Biochemist: What are the two sequences?

Structural biologist: The target is a rhodanese domain-containing protein from Gammaproteobacteria: MSLRTLPEIVAETKAGLHCLTPEAAREMLADEPNALVIDVREPGEVGEKRATGTINLPRGILEMKIPEYTTDPDTPIFLHCATGGRAALAAEALERMGFTRVSVIDCSCDEVMQALGAA

The starting binder is a nanobody, numbered sequentially along its chain: QVQLVESGGGLVQAGGSLRLACIASGRTSSIYIVAWFRQAPGKEREFVAAIFLIGGDTYYGESVKGRFTISRDNAKNTVYLQMNRLKPEDTAVYFCAAARGPAGFFDRERAYDFWGQGTQVTVSS

This is the structural model for those sequences.
Amino acid sequence: MSLRTLPEIVAETKAGLHCLTPEAAREMLADEPNALVIDVREPGEVGEKRATGTINLPRGILEMKIPEYTTDPDTPIFLHCATGGRAALAAEALERMGFTRVSVIDCSCDEVMQALGAA
Amino acid sequence: QVQLVESGGGLVQAGGSLRLACIASGRTSSIYIVAWFRQAPGKEREFVAAIFLIGGDTYYGESVKGRFTISRDNAKNTVYLQMNRLKPEDTAVYFCAAARGPAGFFDRERAYDFWGQGTQVTVSS
Repeated sequence: MSLRTLPEIVAETKAGLHCLTPEAAREMLADEPNALVIDVREPGEVGEKRATGTINLPRGILEMKIPEYTTDPDTPIFLHCATGGRAALAAEALERMGFTRVSVIDCSCDEVMQALGAA
Repeated sequence: QVQLVESGGGLVQAGGSLRLACIASGRTSSIYIVAWFRQAPGKEREFVAAIFLIGGDTYYGESVKGRFTISRDNAKNTVYLQMNRLKPEDTAVYFCAAARGPAGFFDRERAYDFWGQGTQVTVSS
């Protein structure tokens, strides 16, 4: 038996998730003013360049921190990271917690910033 | 229904400090986030600071980061904005805003359901 590769796991995980292009996410967010948009990268990656008005909850602490922002399982949640992999794993974890409206923005951080508007 | 009332505005010299208060009344238990925005004459309303009420996490606009502090006193249903090292560029009407859900785009006006009438802050040189 051999270890499964990260790309294999991410692809399998994404197949069970609601994955969106940045443009599709922008259209959905226009009607969802109370949605959370979460960057799951590490703080050092985020620096001063992030989508304006969104929060950074690193993948490794996401489950511990998310209750500080919402306790409603129907909260719309949009996750992004550098390339979509960590966001997919994060979405799987949030669905296991019982969140019902989780989406992954499956693109680079630069594409997220362009589609959602950097400050 | 939630009502927000701002107080604490006024005239201050550059380098000085002011503390604004946003007092909430009505069905305040439904509020997830409170924010301050400001609007200078002839300009669009600008995000200043926000606080998420469940966990207490805070966020700031770039122009005020390190100088302004948002905080809350849940016992008094009040959110404060401590403004230090004030500059003439901080002159504006300051508005308190609140939302019934987590505002994922907390720096956008449309994320907020309730607004106060505003309080004038004038920073003289």

All structures and binding effects here come from computer models, not experiments.

Biochemist: Where does the nanobody sit?

Structural biologist: Its CDR2 covers the target's strand residue I55 and helical residues K65, E68 and Y69. CDR3 makes backbone hydrogen bonds to target A35 and G53 and packs against nearby hydrophobic side chains. This design is our first parent.

Biochemist: If the mutations D57F+P102S were made, would you predict a stronger or weaker binder?

Structural biologist: Much weaker, with no reliable docking. In CDR2, D57 forms a salt bridge with target K65, which phenylalanine cannot do. In CDR3, P102 rests on target L36, and serine may loosen that loop. Either could be responsible.

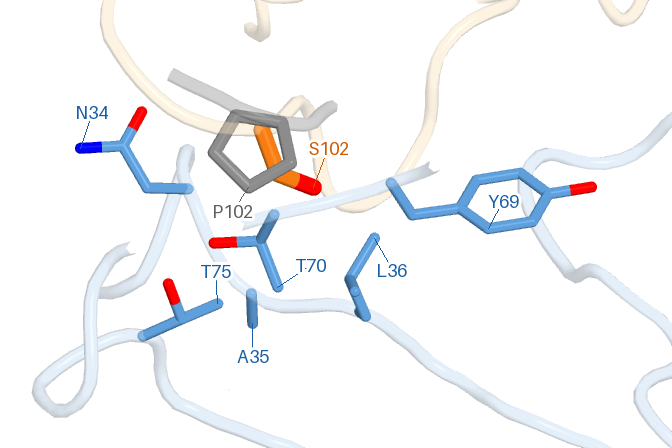
P102S near target N34, A35 and L36, with the old side chain gray, the new one orange and target residues blue. The close-ups each come from a single predicted structure, whose polar contacts are dashed; the text counts only contacts that most of the models share.

Biochemist: How does G55A+Y59F change predicted affinity?

Structural biologist: It lowers it. Both lie in CDR2. A55 trades glycine's backbone hydrogen bond to target E68 for packing on Y69. F59 lacks the hydroxyl that bonded to target Y69 and lies against R50 and I55. The binder's D57 salt bridge also goes.

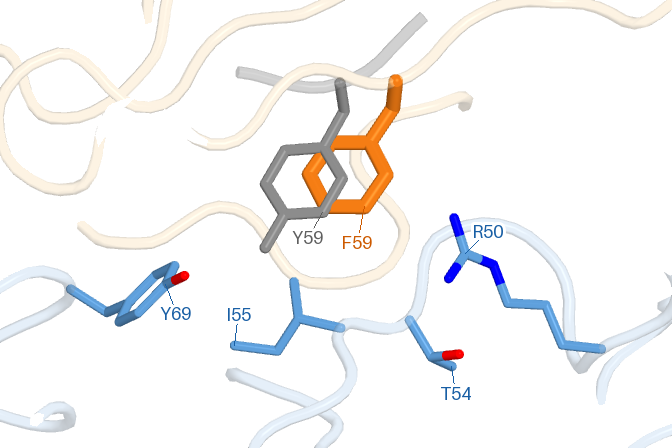
Y59F with target R50, T54, I55 and Y69.

Biochemist: What does P102T+F106N do to the strength of the modelled complex?

Structural biologist: Weakens it severely, leaving no dependable pose. The parent's F106, in CDR3, covers target G53, T54 and I55, a surface that probably suits a ring better than a small amide. Losing the proline may also contribute.

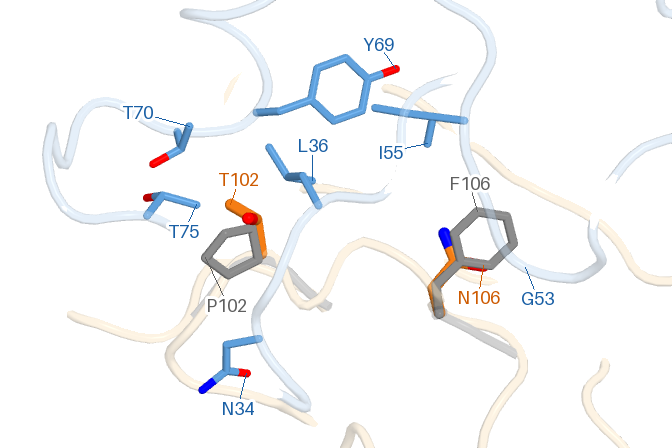
P102T+F106N laid onto the parent's pose, near target L36, G53 and I55.

Biochemist: Would you expect G55A+A111N to bind more strongly or more weakly?

Structural biologist: More strongly, so it becomes the parent. A55 replaces the backbone bond with packing on target E68 and Y69, while N111 in CDR3 only grazes target P33, much as alanine did. Neither mutation is isolated, but A55 is evidently tolerable, casting suspicion on Y59F in the earlier pair.

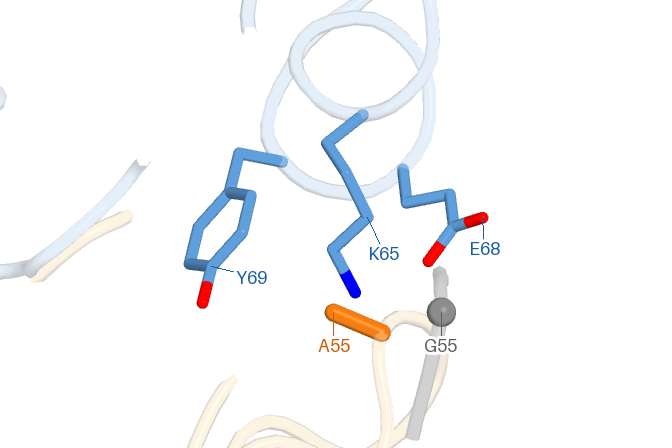
G55A with target K65, E68 and Y69.

Biochemist: How does N111G affect predicted affinity?

Structural biologist: It drops sharply, and the binder finds no convincing placement. Losing a glancing contact with target P33 hardly explains that. Perhaps asparagine supports the shape of CDR3 in a way glycine cannot.

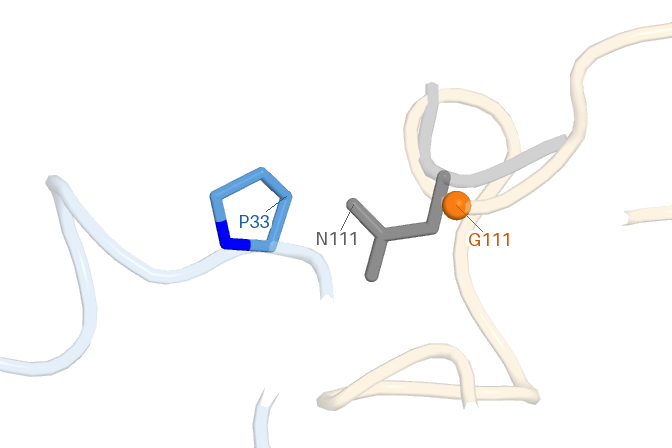
N111G laid onto the parent's pose, beside target P33.

Biochemist: What does P102D+F105Y do to the complex?

Structural biologist: Weakens it greatly in the model, with no trustworthy pose. P102 lies against target N34 and L36, and F105, also in CDR3, against L29, V37, T54 and L116. Both mutations bring polar groups to largely hydrophobic contacts, which is probably costly.

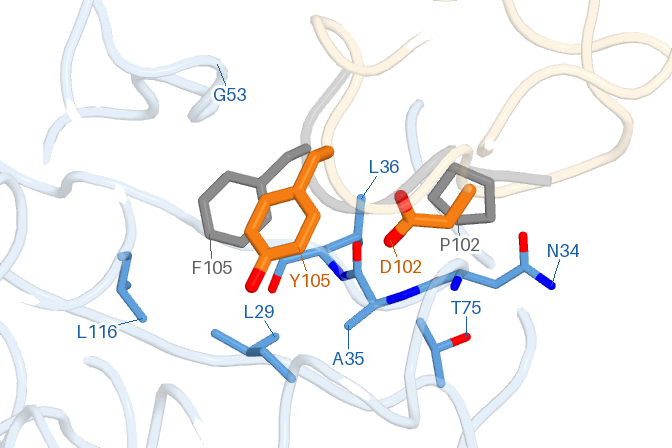
P102D+F105Y laid onto the parent's pose, near target L29, N34, L36 and L116.

Biochemist: With F52M+Y59F, is the predicted binder stronger or weaker?

Structural biologist: Weaker. M52 in CDR2 keeps phenylalanine's contacts with target I55 and Y69. F59 loses hydrogen bonds to target Y69 and the N56 backbone, and merely brushes R50 and T54. The D57 salt bridge disappears in both Y59F variants, suggesting that the hydroxyl helps position CDR2.

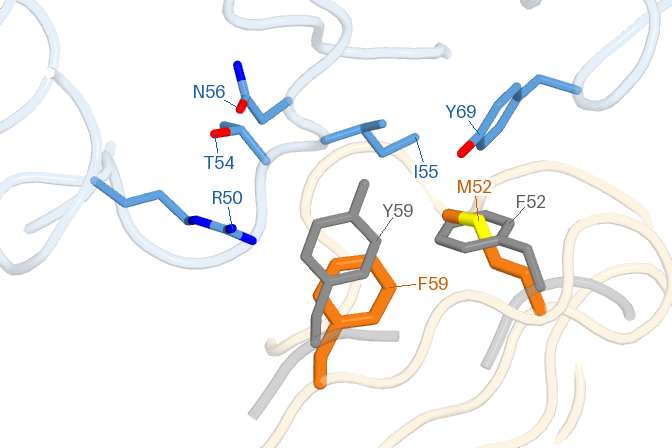
F52M+Y59F with target I55, N56 and Y69.

Biochemist: How does F52Q+G104L change affinity?

Structural biologist: The prediction falls steeply, and the docking becomes uncertain. Glutamine puts an amide where a ring met target I55 and Y69. G104 in CDR3 bonds backbone to backbone with target P33 and A35, a close approach that leucine may obstruct.

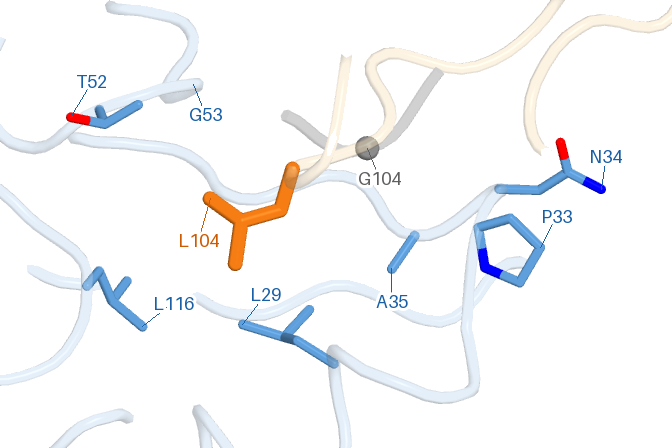
G104L with target L29, P33, N34 and A35.

Biochemist: What does F105Y+N111L do to the computed strength?

Structural biologist: Reduces it greatly. Y105 keeps target L29 and reaches G53 but leaves V37, T54 and L116, perhaps because its hydroxyl fits poorly there. L111 makes no lasting contact, and the binder's R108 loses its hydrogen bond to the target L116 backbone.

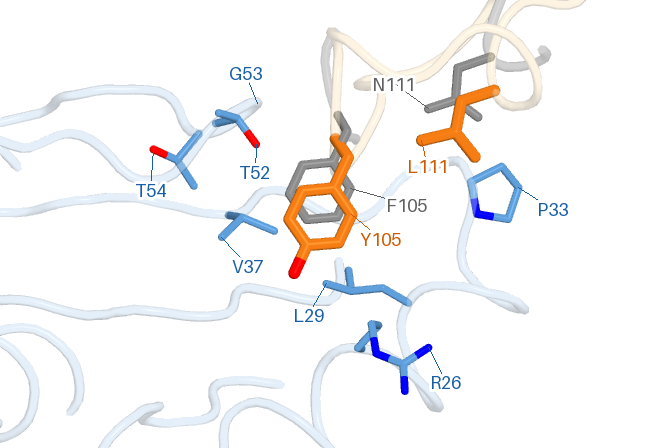
F105Y+N111L with target L29, P33, V37 and G53.

Biochemist: If F105L were made, would you predict stronger or weaker binding?

Structural biologist: Stronger, and this is the new parent. Leucine keeps target L29, V37 and L116 and exchanges T54 for G53, while the binder's framework E62 now touches target A119. A smaller, branched hydrophobic side chain seems to fit this patch better than a ring.

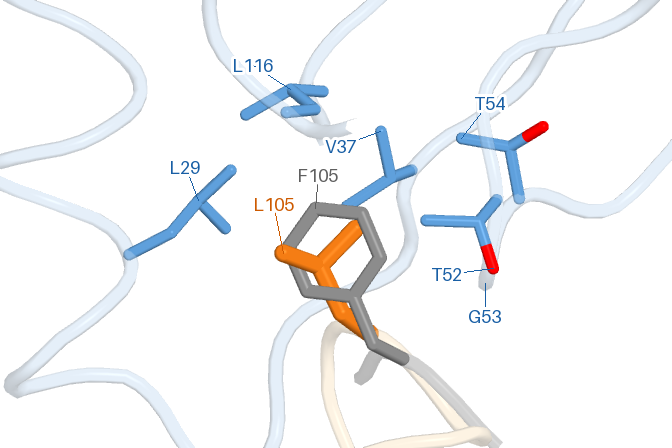
F105L with target L29, V37, G53, T54 and L116.

Biochemist: How does N111I change affinity?

Structural biologist: It probably lowers it. In this parent N111 packs on target P33, whereas isoleucine only skims it. The binder also loses A103's backbone bond to P33, L105's contact with L29 and E62's with A119, so the effect appears to spread beyond one residue.

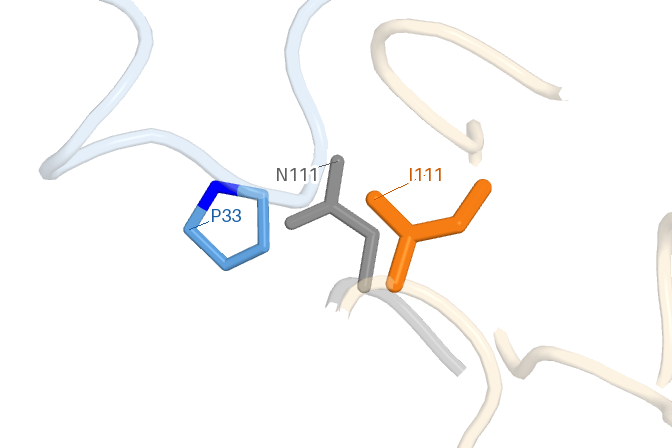
N111I beside target P33.

Biochemist: What does F52S+A55T do to the modelled complex?

Structural biologist: Weakens it considerably. T55 packs on target E68 and Y69, but S52 no longer holds I55 or Y69. The binder's I54 leaves target E68, and D57 loses its salt bridge. Removing the ring plausibly unsettles CDR2, though threonine may share the blame.

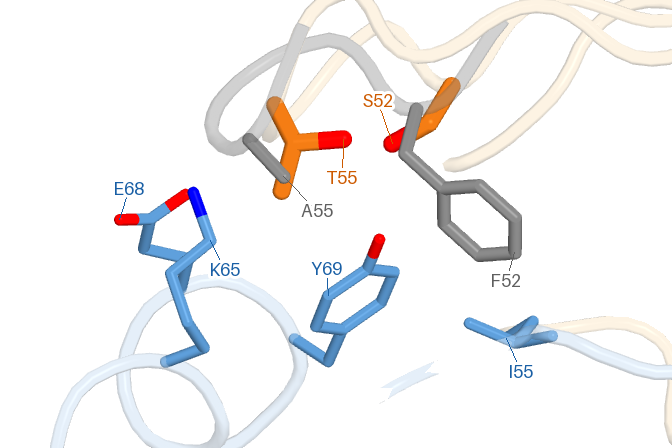
F52S+A55T with target I55, K65, E68 and Y69.

Biochemist: Would Y32K+I33V be a stronger or weaker binder?

Structural biologist: Stronger, by prediction, and it becomes the parent. Both are in CDR1. Y32 touched target Y69, whereas K32 has no persistent contact, and neither I33 nor V33 has one. The contacts don't explain the gain.

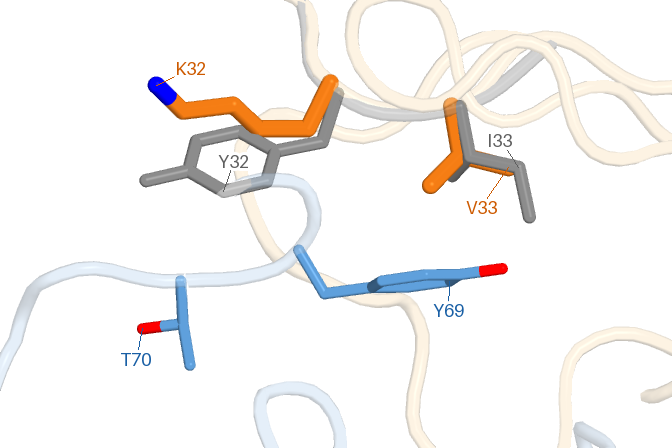
Y32K+I33V with target Y69 and T70.

Biochemist: How does F52I change expected affinity?

Structural biologist: It lowers it. Isoleucine keeps target Y69 but loses I55. This single mutation suggests that hydrophobicity is insufficient here, and that phenylalanine's reach and flat shape help it span both residues.

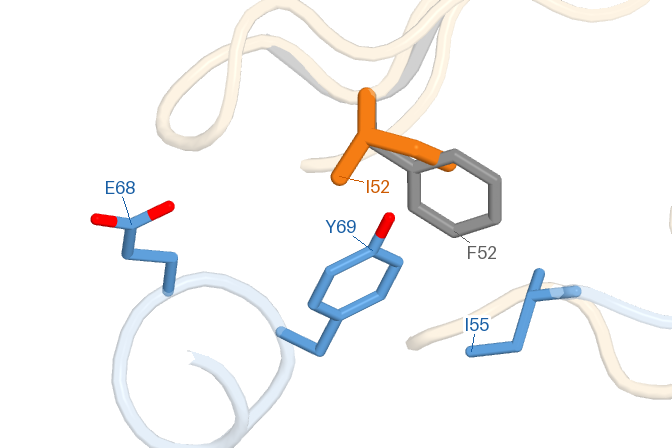
F52I with target I55, E68 and Y69.

Biochemist: What does G104K+F106Y do to the strength of the complex?

Structural biologist: The model weakens it markedly. K104 bonds to the target L29 backbone and packs on P33 and A35, but glycine's backbone bonds to those two vanish, as does A103's to P33. Y106 keeps its contacts and adds a hydrogen bond to target R50. That makes the lost backbone pairing the likelier cause.

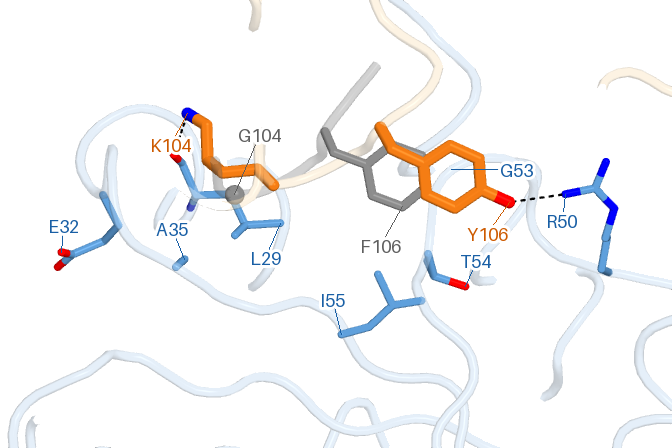
G104K+F106Y with target L29, A35, R50, G53 and I55.

Biochemist: With N111T, would you predict stronger or weaker binding?

Structural biologist: Weaker. Threonine is polar like asparagine, yet hardly reaches target P33. As with isoleucine, the binder's A103 loses its bond to P33 and L105 leaves target L29. Branching close to the backbone may disturb this loop.

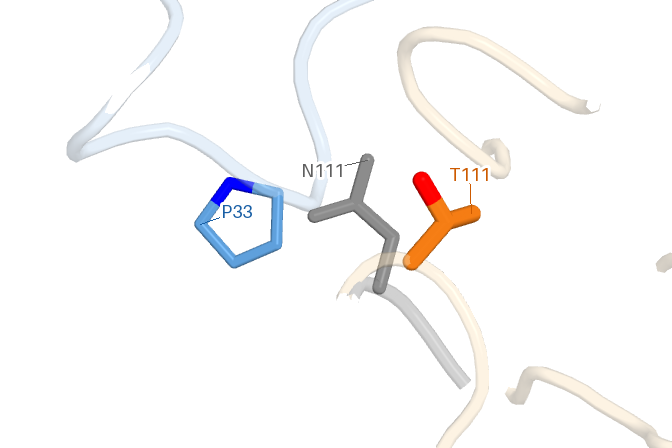
N111T beside target P33.

Biochemist: How does R110I+N111L change predicted affinity?

Structural biologist: It lowers it. R110 in CDR3 hydrogen-bonds to the target A30 backbone, which isoleucine's side chain cannot do. L111 still packs on target P33, but the binder's A103 and G104 lose their backbone bonds to it, and L105 trades target L116 for T54. The two effects can't be separated.

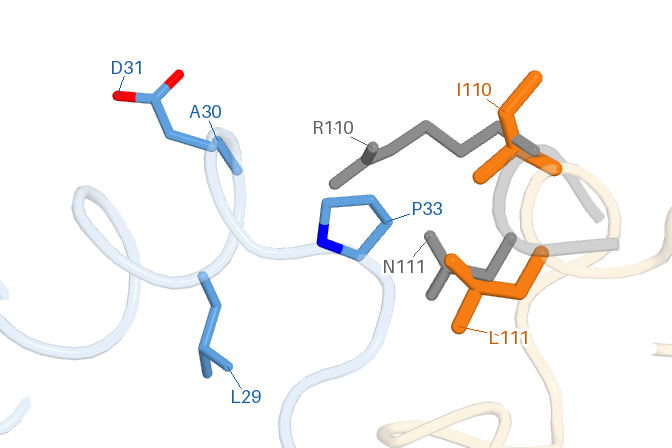
R110I+N111L with target L29, A30, D31 and P33.

Biochemist: Which design comes out best overall?

Structural biologist: The one carrying Y32K+I33V+G55A+F105L+A111N. It has a confidently modelled interface and is predicted to bind far better than the start: QVQLVESGGGLVQAGGSLRLACIASGRTSSIKVVAWFRQAPGKEREFVAAIFLIAGDTYYGESVKGRFTISRDNAKNTVYLQMNRLKPEDTAVYFCAAARGPAGLFDRERNYDFWGQGTQVTVSS

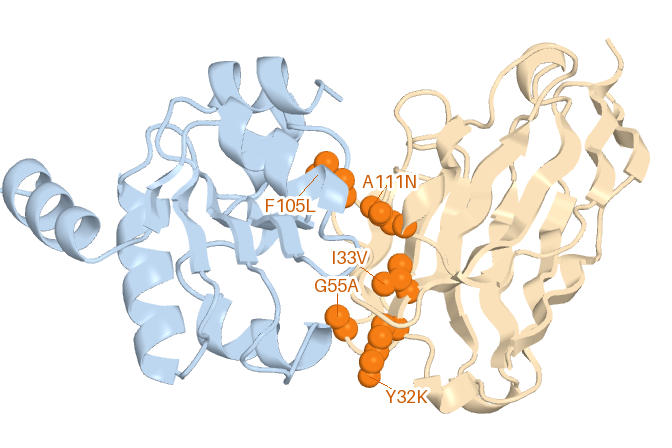
The whole final complex, with the target pale blue, the binder pale orange and side chains that differ from the start as orange spheres.

Biochemist: So what does this target want from a binder?

Structural biologist: The predictions favor two anchoring loops. In CDR2, they favor F52 spanning target I55 and Y69, D57 pairing with target K65, and Y59 offering its hydroxyl to target N56 and Y69, with a small alanine at 55.

In CDR3, they favor leucine at 105 against target L29, V37 and L116, and glycine at 104 so that the backbone can pair with target P33 and A35. Keep P102 on target L36, an aromatic ring at 106 over target G53 to I55, and the hydrogen bonds from D107, R108 and R110. Asparagine at 111 outperforms every later replacement, perhaps by supporting the loop, and CDR1 needs no steady contact.

Avoid isoleucine at 52 and glycine, isoleucine or threonine at 111, each unfavorable on its own. On the less direct evidence of paired mutations, also avoid polar residues at 52, 102 or 105, bulk at 104, and removing the hydroxyl at 59.